Minibinder variants against an FeS cluster biogenesis protein

The binder covers a mixed surface of helix, strands and loops, where hydrophobic side chains lie among charged ones. The target is an FeS cluster biogenesis domain-containing protein from Rhabditina. Every structure and binding effect described here is predicted by computation, not measured.

Target sequence: MSLGRFANSLRFLPSLRLYSSRLIPQGDLILTKAAKQRLDEILSPEEKLRIEVEGGGCAGFEYKIRLDTTVAPDDLVVKDGEKELVVVDEMSLGYIRGSTVDYVEDLMKASFRVLANPLAEKGCSCGTSFAMK

Starting binder: SIKSEVKRGIKKIKKVKKKAKKMSKKKRRKAMLKAAMEGILMHRQLVNKAKKQGPKAAQAIQAFLRYLQKFIENSKGMSKEDKKEMLKMLILQ

Structure prediction before any mutation:
């Protein structure tokens, strides 16, 4: 068992470059203490919170938040200690640079939210959509 | 009303929790997971139903959400992994 598992791991060494994670620059995405704690409580070891920006919604862009187990070459990660908690692709980072990720309980839902996005116009009523400045 | 639906949902979960105390570990786990899933689905339905309703409906749904989180977190019938999966479903849809 252990020798076979170790040998099989060596057969995957060429894909180690795909496991190398690019760290998000300091200040580009900030995780609150509440967000870090909740992610630590709910994420399995290989899971990360993926944040994406997609076209659509009432103001032109939407924040999309989901779980993901994969990291692509164009992704950047946010760590807390050794643990990778959040992943964002380069394109999406360009729309949210400087934002804060928080864990929020509003009146009807508990969710992770992107807040204080300095690149976004204020005024979208739906809370999940935004317009660029 | 949404408030009465929340009360009925919580009461149903409390009955399952009470019955589960008498169950074997395997049966308790199944019952608690089923109750958590039913509560999560009910919460999703009530959130959708409450769009354009007043603050009392929203407050009732918030109370249900908090109850569900505590129920899952404090369950003695679920494994640590079970709790993570249920909380993900409640929080991340």
């Amino acid at each position: 068992m252990s020798l076979g598992r170790f040998a099989n791991s060596l057969r995957f060494l060429p894909s180690l470059r795909l496991y190398s994670s690019r760290l998000i620059p300091q200040g580009d995405l900030i995780l609150t203490k509440a967000a870090k704690q909740r992610l630590d409580e709910i994420l399995s070891p290989e899971e990360k919170l993926r944040i994406e920006v997609e076209g659509g919604g009432c103001a032109g862009f939407e924040y999309k938040i989901r779980l993901d187990t994969t990291v692509a070459p164009d992704d950047l990660v946010v760590k807390d200690g050794e643990k990778e908690l959040v992943v964002v692709d380069e394109m999406s980072l360009g729309y949210i640079r400087g934002s804060t990720v928080d864990y929020v309980e509003d009146l009807m839902k508990a969710s992770f939210r992107v807040l204080a996005n300095p690149l976004a116009e204020k005024g979208c009523s739906c809370g999940t959509s935004f317009a660029m400045k | 009303s949404i408030k009465s639906e929340v009360k009925r949902g919580i009461k149903k979960i409390k009955k399952v929790k009470k019955k589960a105390k008498k169950m074997s570990k395997k049966k308790r786990r199944k019952a608690m997971l089923k109750a958590a899933m039913e509560g999560i689905l009910m919460h999703r339905q009530l959130v959708n139903k409450a769009k354009k309703q007043g603050p009392k409906a929203a407050q009732a749904i918030q109370a249900f959400l908090r109850y569900l989180q505590k129920f899952i977190e404090n369950s003695k019938g679920m494994s640590k992994e079970d709790k993570k999966e249920m909380l993900k479903m409640l929080i991340l849809q």

Binder helices 2 and 3 meet the target loop around M108, and helix 3 also reaches target R38 and E105. Helix 4 and the binder's tail cover target I42, L67, Y103 and F112. Each variant is made from and compared with the working design, the best so far. All substitutions are in the binder.

1. Q: L65 in helix 3 rests against target K109 and A110. What does L65F do? A: Predicted affinity rises sharply, and this becomes the working design. F65 keeps the same partners, while binder A50 and Q62 gain contact with target M108. The benefit may come from a resettling of the surrounding interface.

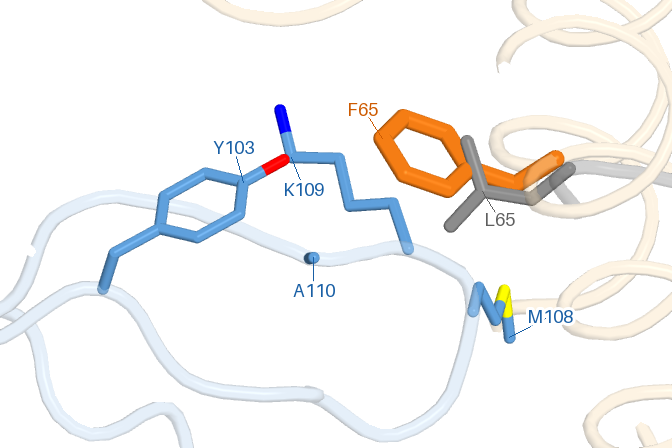
L65F near target Y103, M108, K109 and A110, with the old side chain gray, the new one orange and target residues blue. Throughout, dashed lines are the polar contacts of just the one model drawn; the discussion ignores those that don't recur across predictions.

2. Q: What if F65D puts a carboxylate where the ring meets target K109 and A110? A: Predicted affinity holds about level, and F65 stays. D65 touches target K109 and hydrogen-bonds to the A110 backbone. That bond may offset lost packing, so a ring appears dispensable here.

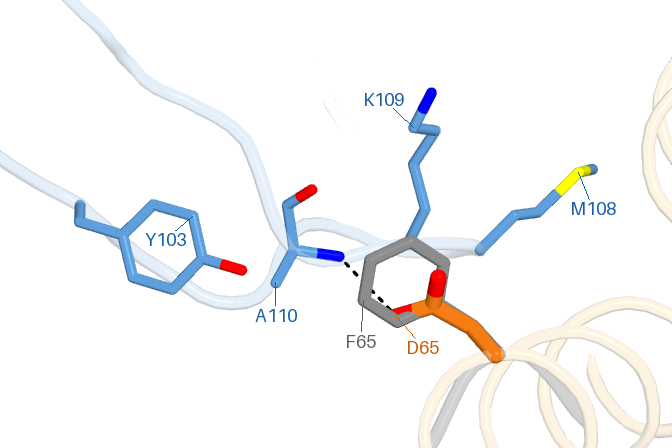
F65D beside target Y103, M108, K109 and A110.

3. Q: In helix 4, K84 touches target I42 and hydrogen-bonds to the L43 backbone, while I91 contacts target R38, Y103 and F112. How does K84E/I91V fare? A: It is predicted to diminish binding greatly. No reliable complex emerges. Glutamate cannot donate lysine's hydrogen bond and valine fills less space, so either could contribute.

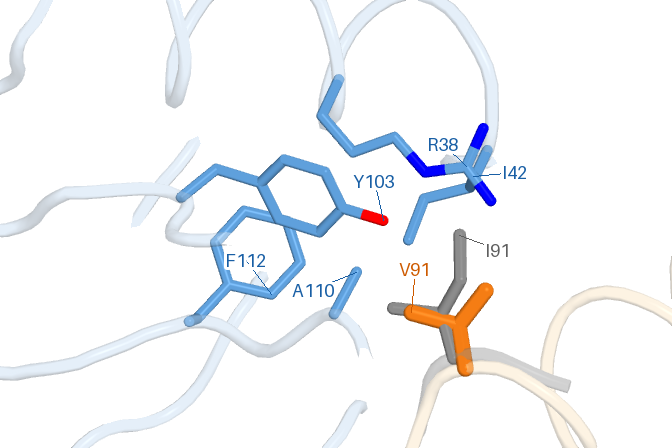
I91V among target R38, I42, Y103 and F112.

4. Q: R66 in helix 3 forms a salt bridge with target E105. What follows from R66Y? A: Predicted binding is essentially unchanged, and R66 remains. Tyrosine lies against target E105 and hydrogen-bonds to it, apparently an adequate replacement for the charge pair.

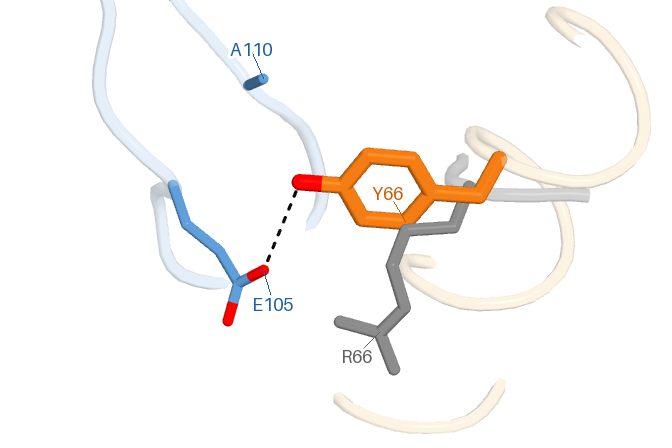
R66Y beside target E105 and A110.

5. Q: V47 in helix 2 and I61 in helix 3 touch target M108, and Q69 in helix 3 hydrogen-bonds to target R38 and Y103. What does V47I/I61V/Q69D do? A: It is predicted to boost binding greatly, and all three substitutions carry forward. I47 and V61 still contact target M108, while D69 forms a salt bridge with target R38. The charge pair is a plausible cause, but its effect cannot be separated from the repacking.

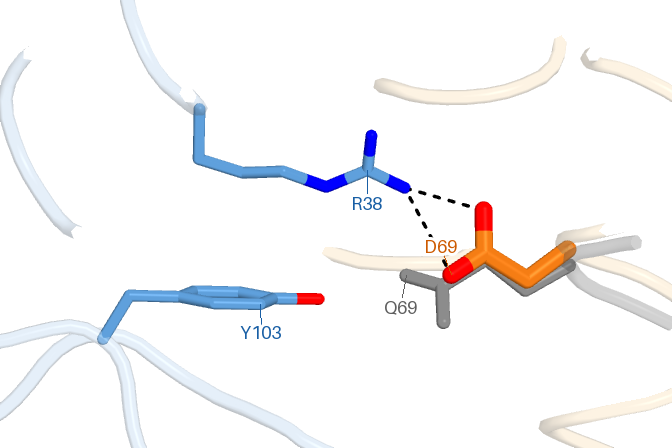
Q69D beside target R38 and Y103.

6. Q: I47 touches target M108, R66 pairs with target E105, and K84 bonds to the target backbone at D40 and L43. What comes of I47W/R66H/K84M? A: Predicted affinity falls steeply. The binder cannot be placed with confidence. Tryptophan may crowd the target loop, and methionine cannot supply lysine's hydrogen bonds, though neither effect is isolated.

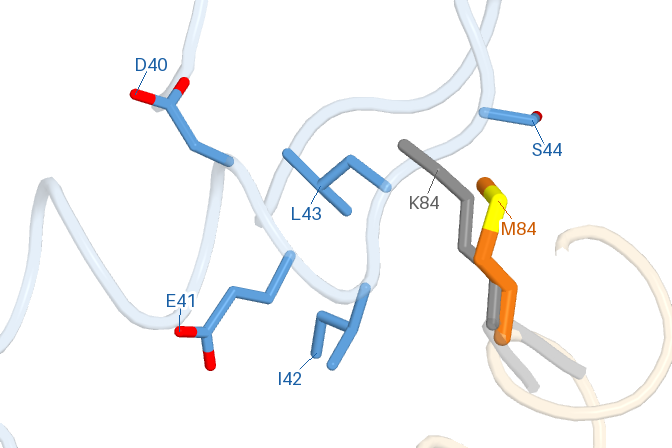
K84M near target D40, E41, I42, L43 and S44.

7. Q: A58 in helix 3 sits against target L107 and M108, while L90 in helix 4 grazes target K109. How does A58E/L90A compare? A: Predicted binding is much weaker, with no dependable bound structure. A carboxylate may suit those hydrophobic neighbours poorly, or L90 may support the binder's own fold.

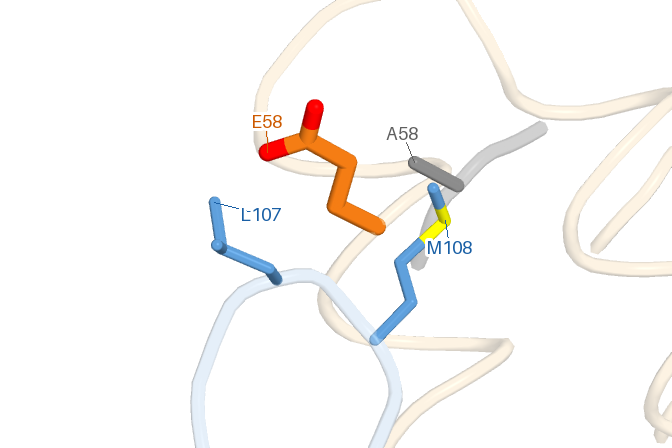
A58E beside target L107 and M108.

8. Q: K84 bonds to the target backbone at D40 and L43, and I91 meets target R38, Y103 and F112. What about K84L/I91V? A: Predicted affinity falls. L84 retains contact with target I42 but loses both hydrogen bonds, and V91 no longer reaches target R38. Either loss could account for the decline.

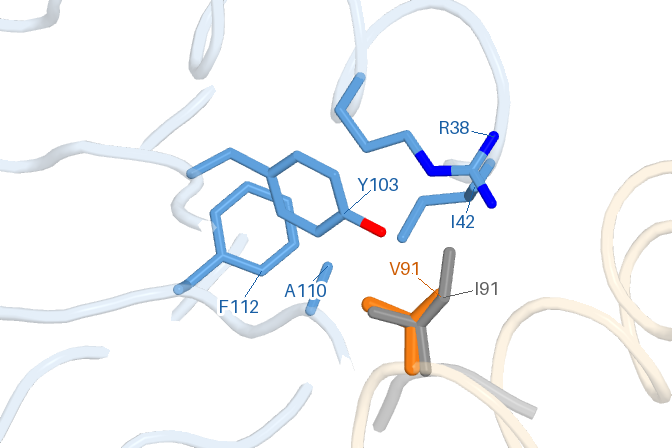
I91V with target R38, I42, Y103 and F112.

9. Q: I91 lies against target R38, Y103 and F112, and Q93 in the tail brushes target K109. What does I91F/Q93E bring? A: The pair is predicted to diminish binding severely. E93 gains a salt bridge with target K109, while F91 picks up target I42 but loses F112. The ring may fit poorly where the branched isoleucine sits.

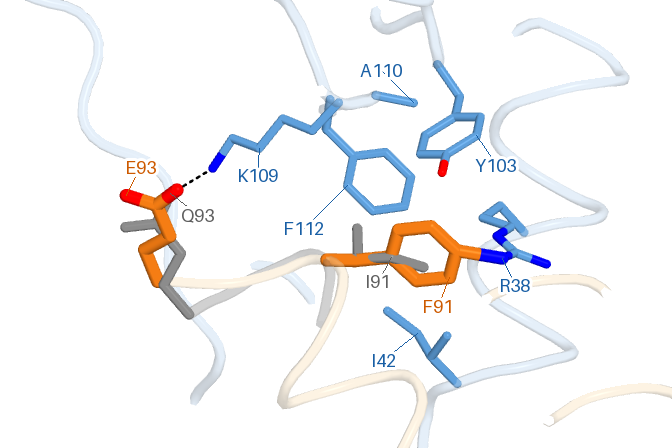
I91F/Q93E near target R38, I42, Y103, K109 and F112.

10. Q: A50 in helix 2 touches target M108, and L90 just reaches target K109. How does A50I/L90F perform? A: Predicted affinity falls a long way, leaving the binding geometry uncertain. Both side chains grow, so crowding at the interface or within the binder is possible.

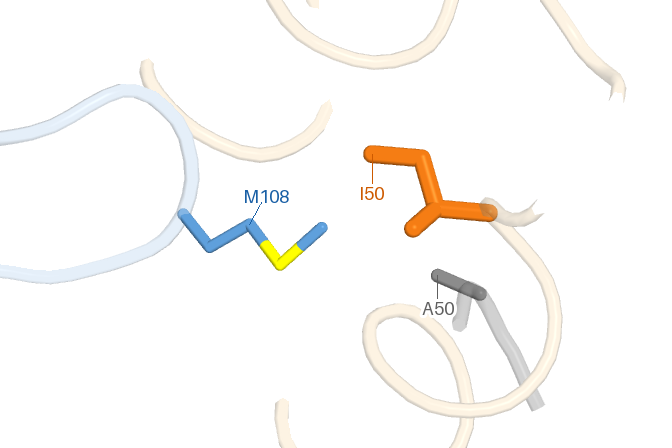
A50I beside target M108.

11. Q: H43 in helix 2 bonds to the target M108 backbone. In helix 3, A58 touches target L107 and M108, and Q62 bonds to the target backbone at D106 and K109. What does H43Y/A58I/Q62K do? A: A large loss of affinity is predicted. Y43 and I58 keep their partners, and K62 gains a salt bridge with target E105 but loses the K109 bond. Binder A50 leaves target M108 and binder I91 leaves target R38, suggesting that the larger residues shift the fit.

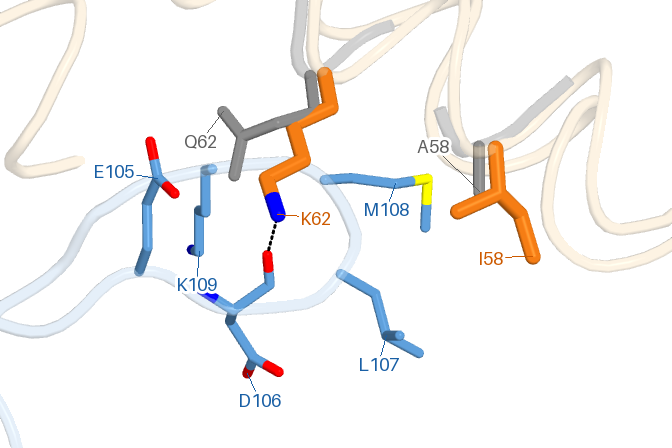
A58I/Q62K along target E105, D106, L107, M108 and K109.

12. Q: E73 in helix 3 pairs with target R38 but lies near the like charge of target E41. L92 in the tail contacts target I42, L49, L67 and F112. What results from E73L/L92F? A: Predicted affinity rises, and both substitutions join the working design. L73 gives up the salt bridge and rests against target E41, while F92 keeps all four partners. Relief of repulsion, fuller hydrophobic packing or both may be responsible.

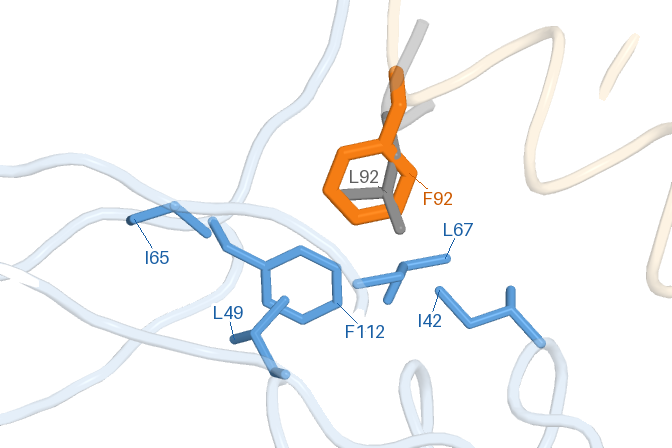
L92F among target I42, L49, I65, L67 and F112.

13. Q: A58 touches target M108, R66 pairs with target E105, and I91 contacts target R38, Y103 and F112. How does A58P/R66K/I91Y fare? A: Predicted affinity falls sharply. K66 keeps the salt bridge, and P58 touches target L107 and M108. Y91 hydrogen-bonds to target R38 and Y103 but loses F112. That lost packing may matter, as may proline's constraint on helix 3.

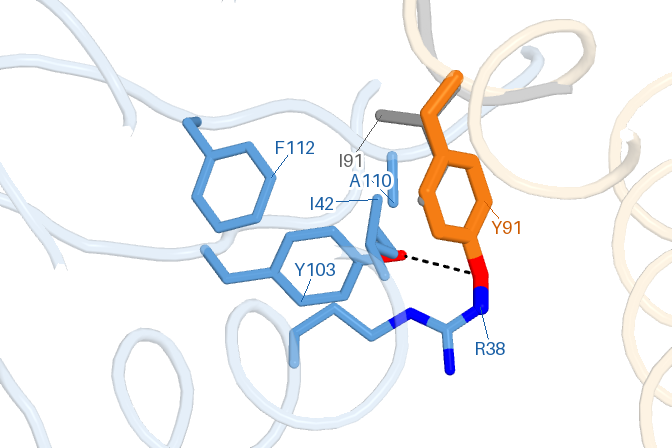
I91Y near target R38, I42, Y103 and F112.

14. Q: Q62 bonds to the target backbone at D106 and K109, F65 meets target K109 and A110, and D69 pairs with target R38. What follows from Q62K/F65Y/D69Y? A: The combination is predicted to diminish binding. K62 pairs with target E105, Y65 hydrogen-bonds to target Y103 and A110, and Y69 to target E41. These gains may not repay the loss of the target R38 salt bridge and K109 backbone bond.

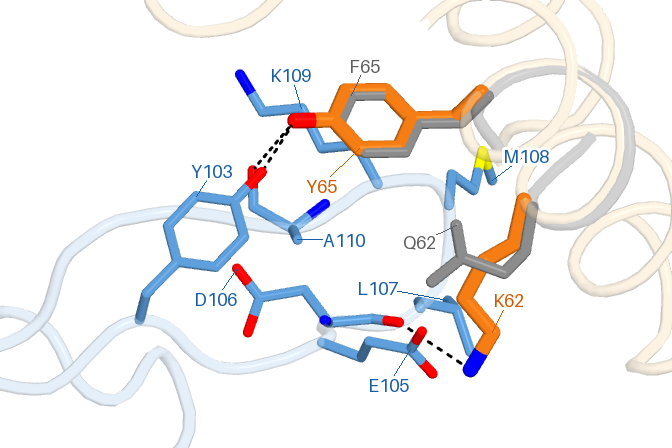
Q62K/F65Y near target Y103 and the stretch from E105 to A110.

15. Q: K88 in helix 4 hydrogen-bonds to target S44, pairs with E47 and touches L67. Binder I91 meets target R38, Y103 and F112. What does K88R/I91K do? A: Predicted binding weakens drastically, and no trustworthy arrangement is found. Arginine preserves the charge at 88, so the likelier cause is K91, which would bring a positive charge beside target R38 and two aromatic rings.

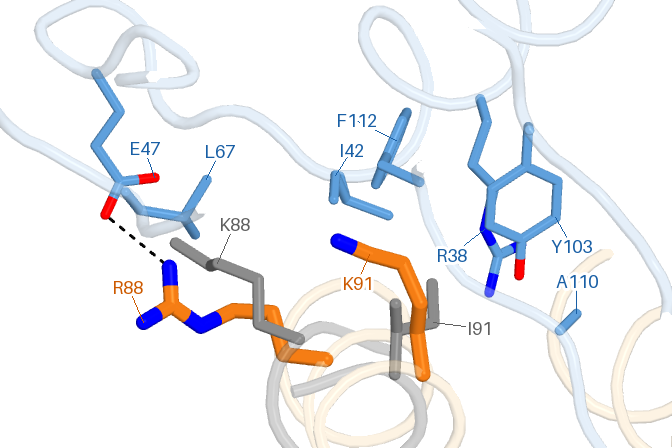
K88R/I91K among target R38, I42, E47, L67, Y103 and F112.

16. Q: V61 touches target M108, and Q62 bonds to the target backbone at D106 and K109. How does V61W/Q62F compare? A: Predicted affinity falls. F62 lies along the target loop without those bonds, W61 only skims target M108, and binder H43, I47 and A50 all lose contact with that methionine. The bulky rings probably hold helix 2 away.

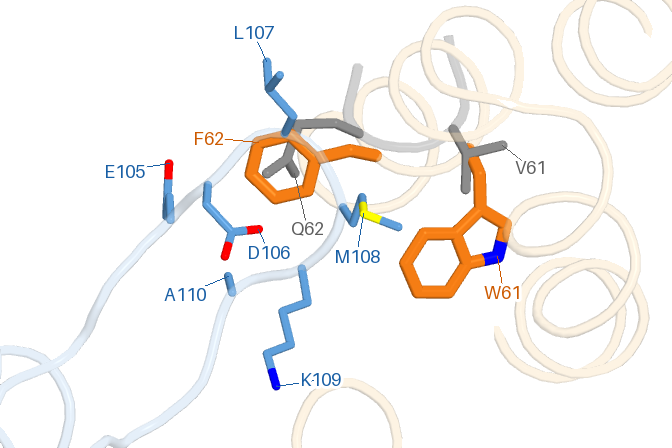
V61W/Q62F along the target stretch from E105 to A110.

17. Q: D69 pairs with target R38, and I91 rests against target R38, Y103 and F112. What comes of D69E/I91Q? A: This variant is predicted to diminish binding. E69 keeps the salt bridge and both new residues add hydrogen bonds, but binder L87 and F92 lose target I42. Stripping water from a polar glutamine may cost more than its bonds return.

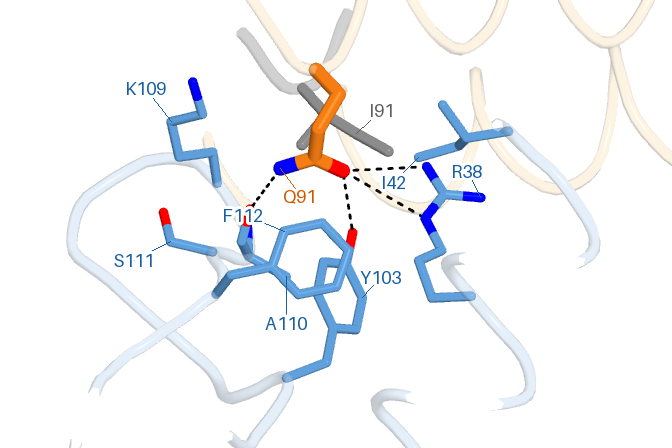
I91Q near target R38, I42, Y103, K109, A110 and F112.

18. Q: A58 touches target M108, L73 touches target E41, and K88 engages target S44, E47 and L67. What about A58V/L73R/K88E? A: Predicted affinity falls heavily, and the binder's placement is unresolved. E88 would face target E47 and R73 would lie near target R38, so like-charge repulsion is plausible. Valine may add crowding.

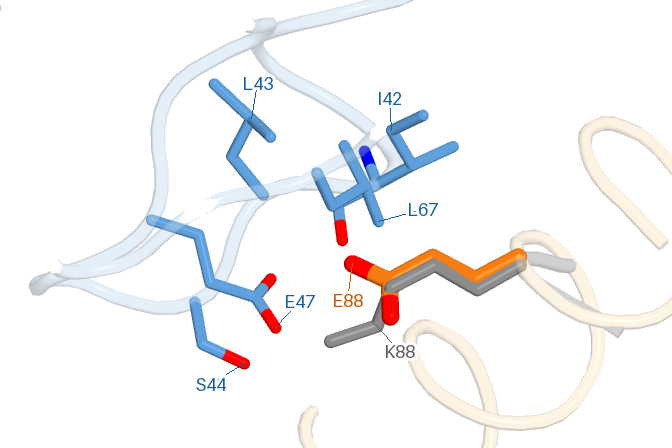
K88E, laid onto the earlier design's pose, near target I42, S44, E47 and L67.

19. Q: H43 hydrogen-bonds to the target M108 backbone. What does H43Q do? A: Predicted affinity stays about the same, and H43 is retained. Q43 makes only glancing contact with target M108 and K109. Either the bond contributes little, or new contacts compensate: binder A58 with target L107, and binder K88 with target I42.

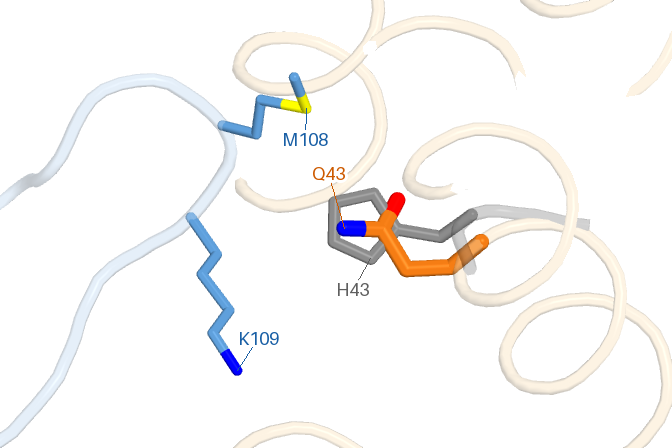
H43Q beside target M108 and K109.

The best design overall is variant 12, which carries V47I/I61V/L65F/Q69D/E73L/L92F. Its predicted affinity is far above that of the start, and its interface is modelled with confidence.

Final binder: SIKSEVKRGIKKIKKVKKKAKKMSKKKRRKAMLKAAMEGILMHRQLINKAKKQGPKAAQAVQAFFRYLDKFILNSKGMSKEDKKEMLKMLIFQ

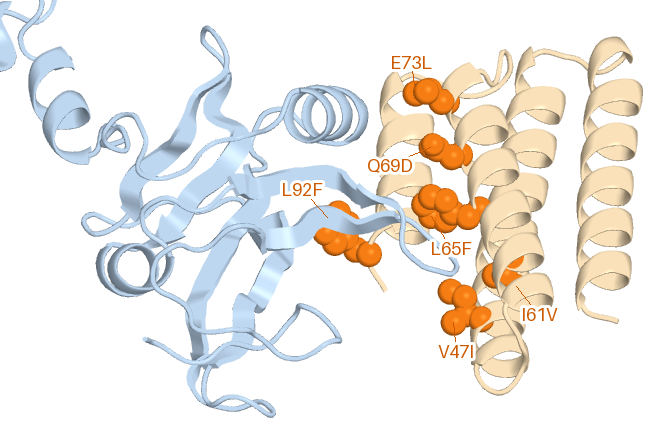
The final complex, with the target pale blue, the binder pale orange and side chains that differ from the start as orange spheres.

The predictions favor a binder that fits two hydrophobic regions of this target. Around target M108, they favor compact nonpolar side chains: binder I47, A50, A58 and V61, with Q62 bonding to the loop backbone. Across target I42, L49, L67, Y103 and F112, they favor binder L87, isoleucine at 91 and a large hydrophobic residue at 92. Every variant that replaces I91 has lower predicted affinity, although each also carries other substitutions.

Around these regions, the favored binder residues are an acid at 69 for target R38, a neutral side chain at 73 beside target E41, lysine at 84 for the target backbone, and lysine at 88 for target S44 and E47. Binder position 65 does better with phenylalanine or aspartate than with leucine, 66 accepts arginine or tyrosine, and 43 accepts histidine or glutamine.

As far as combined substitutions can show, the predictions argue against much added bulk around target M108, polar or aromatic residues at binder position 91, and charge reversal at binder positions 84 and 88. They also caution against gaining a hydrogen bond or salt bridge at the expense of existing hydrophobic packing.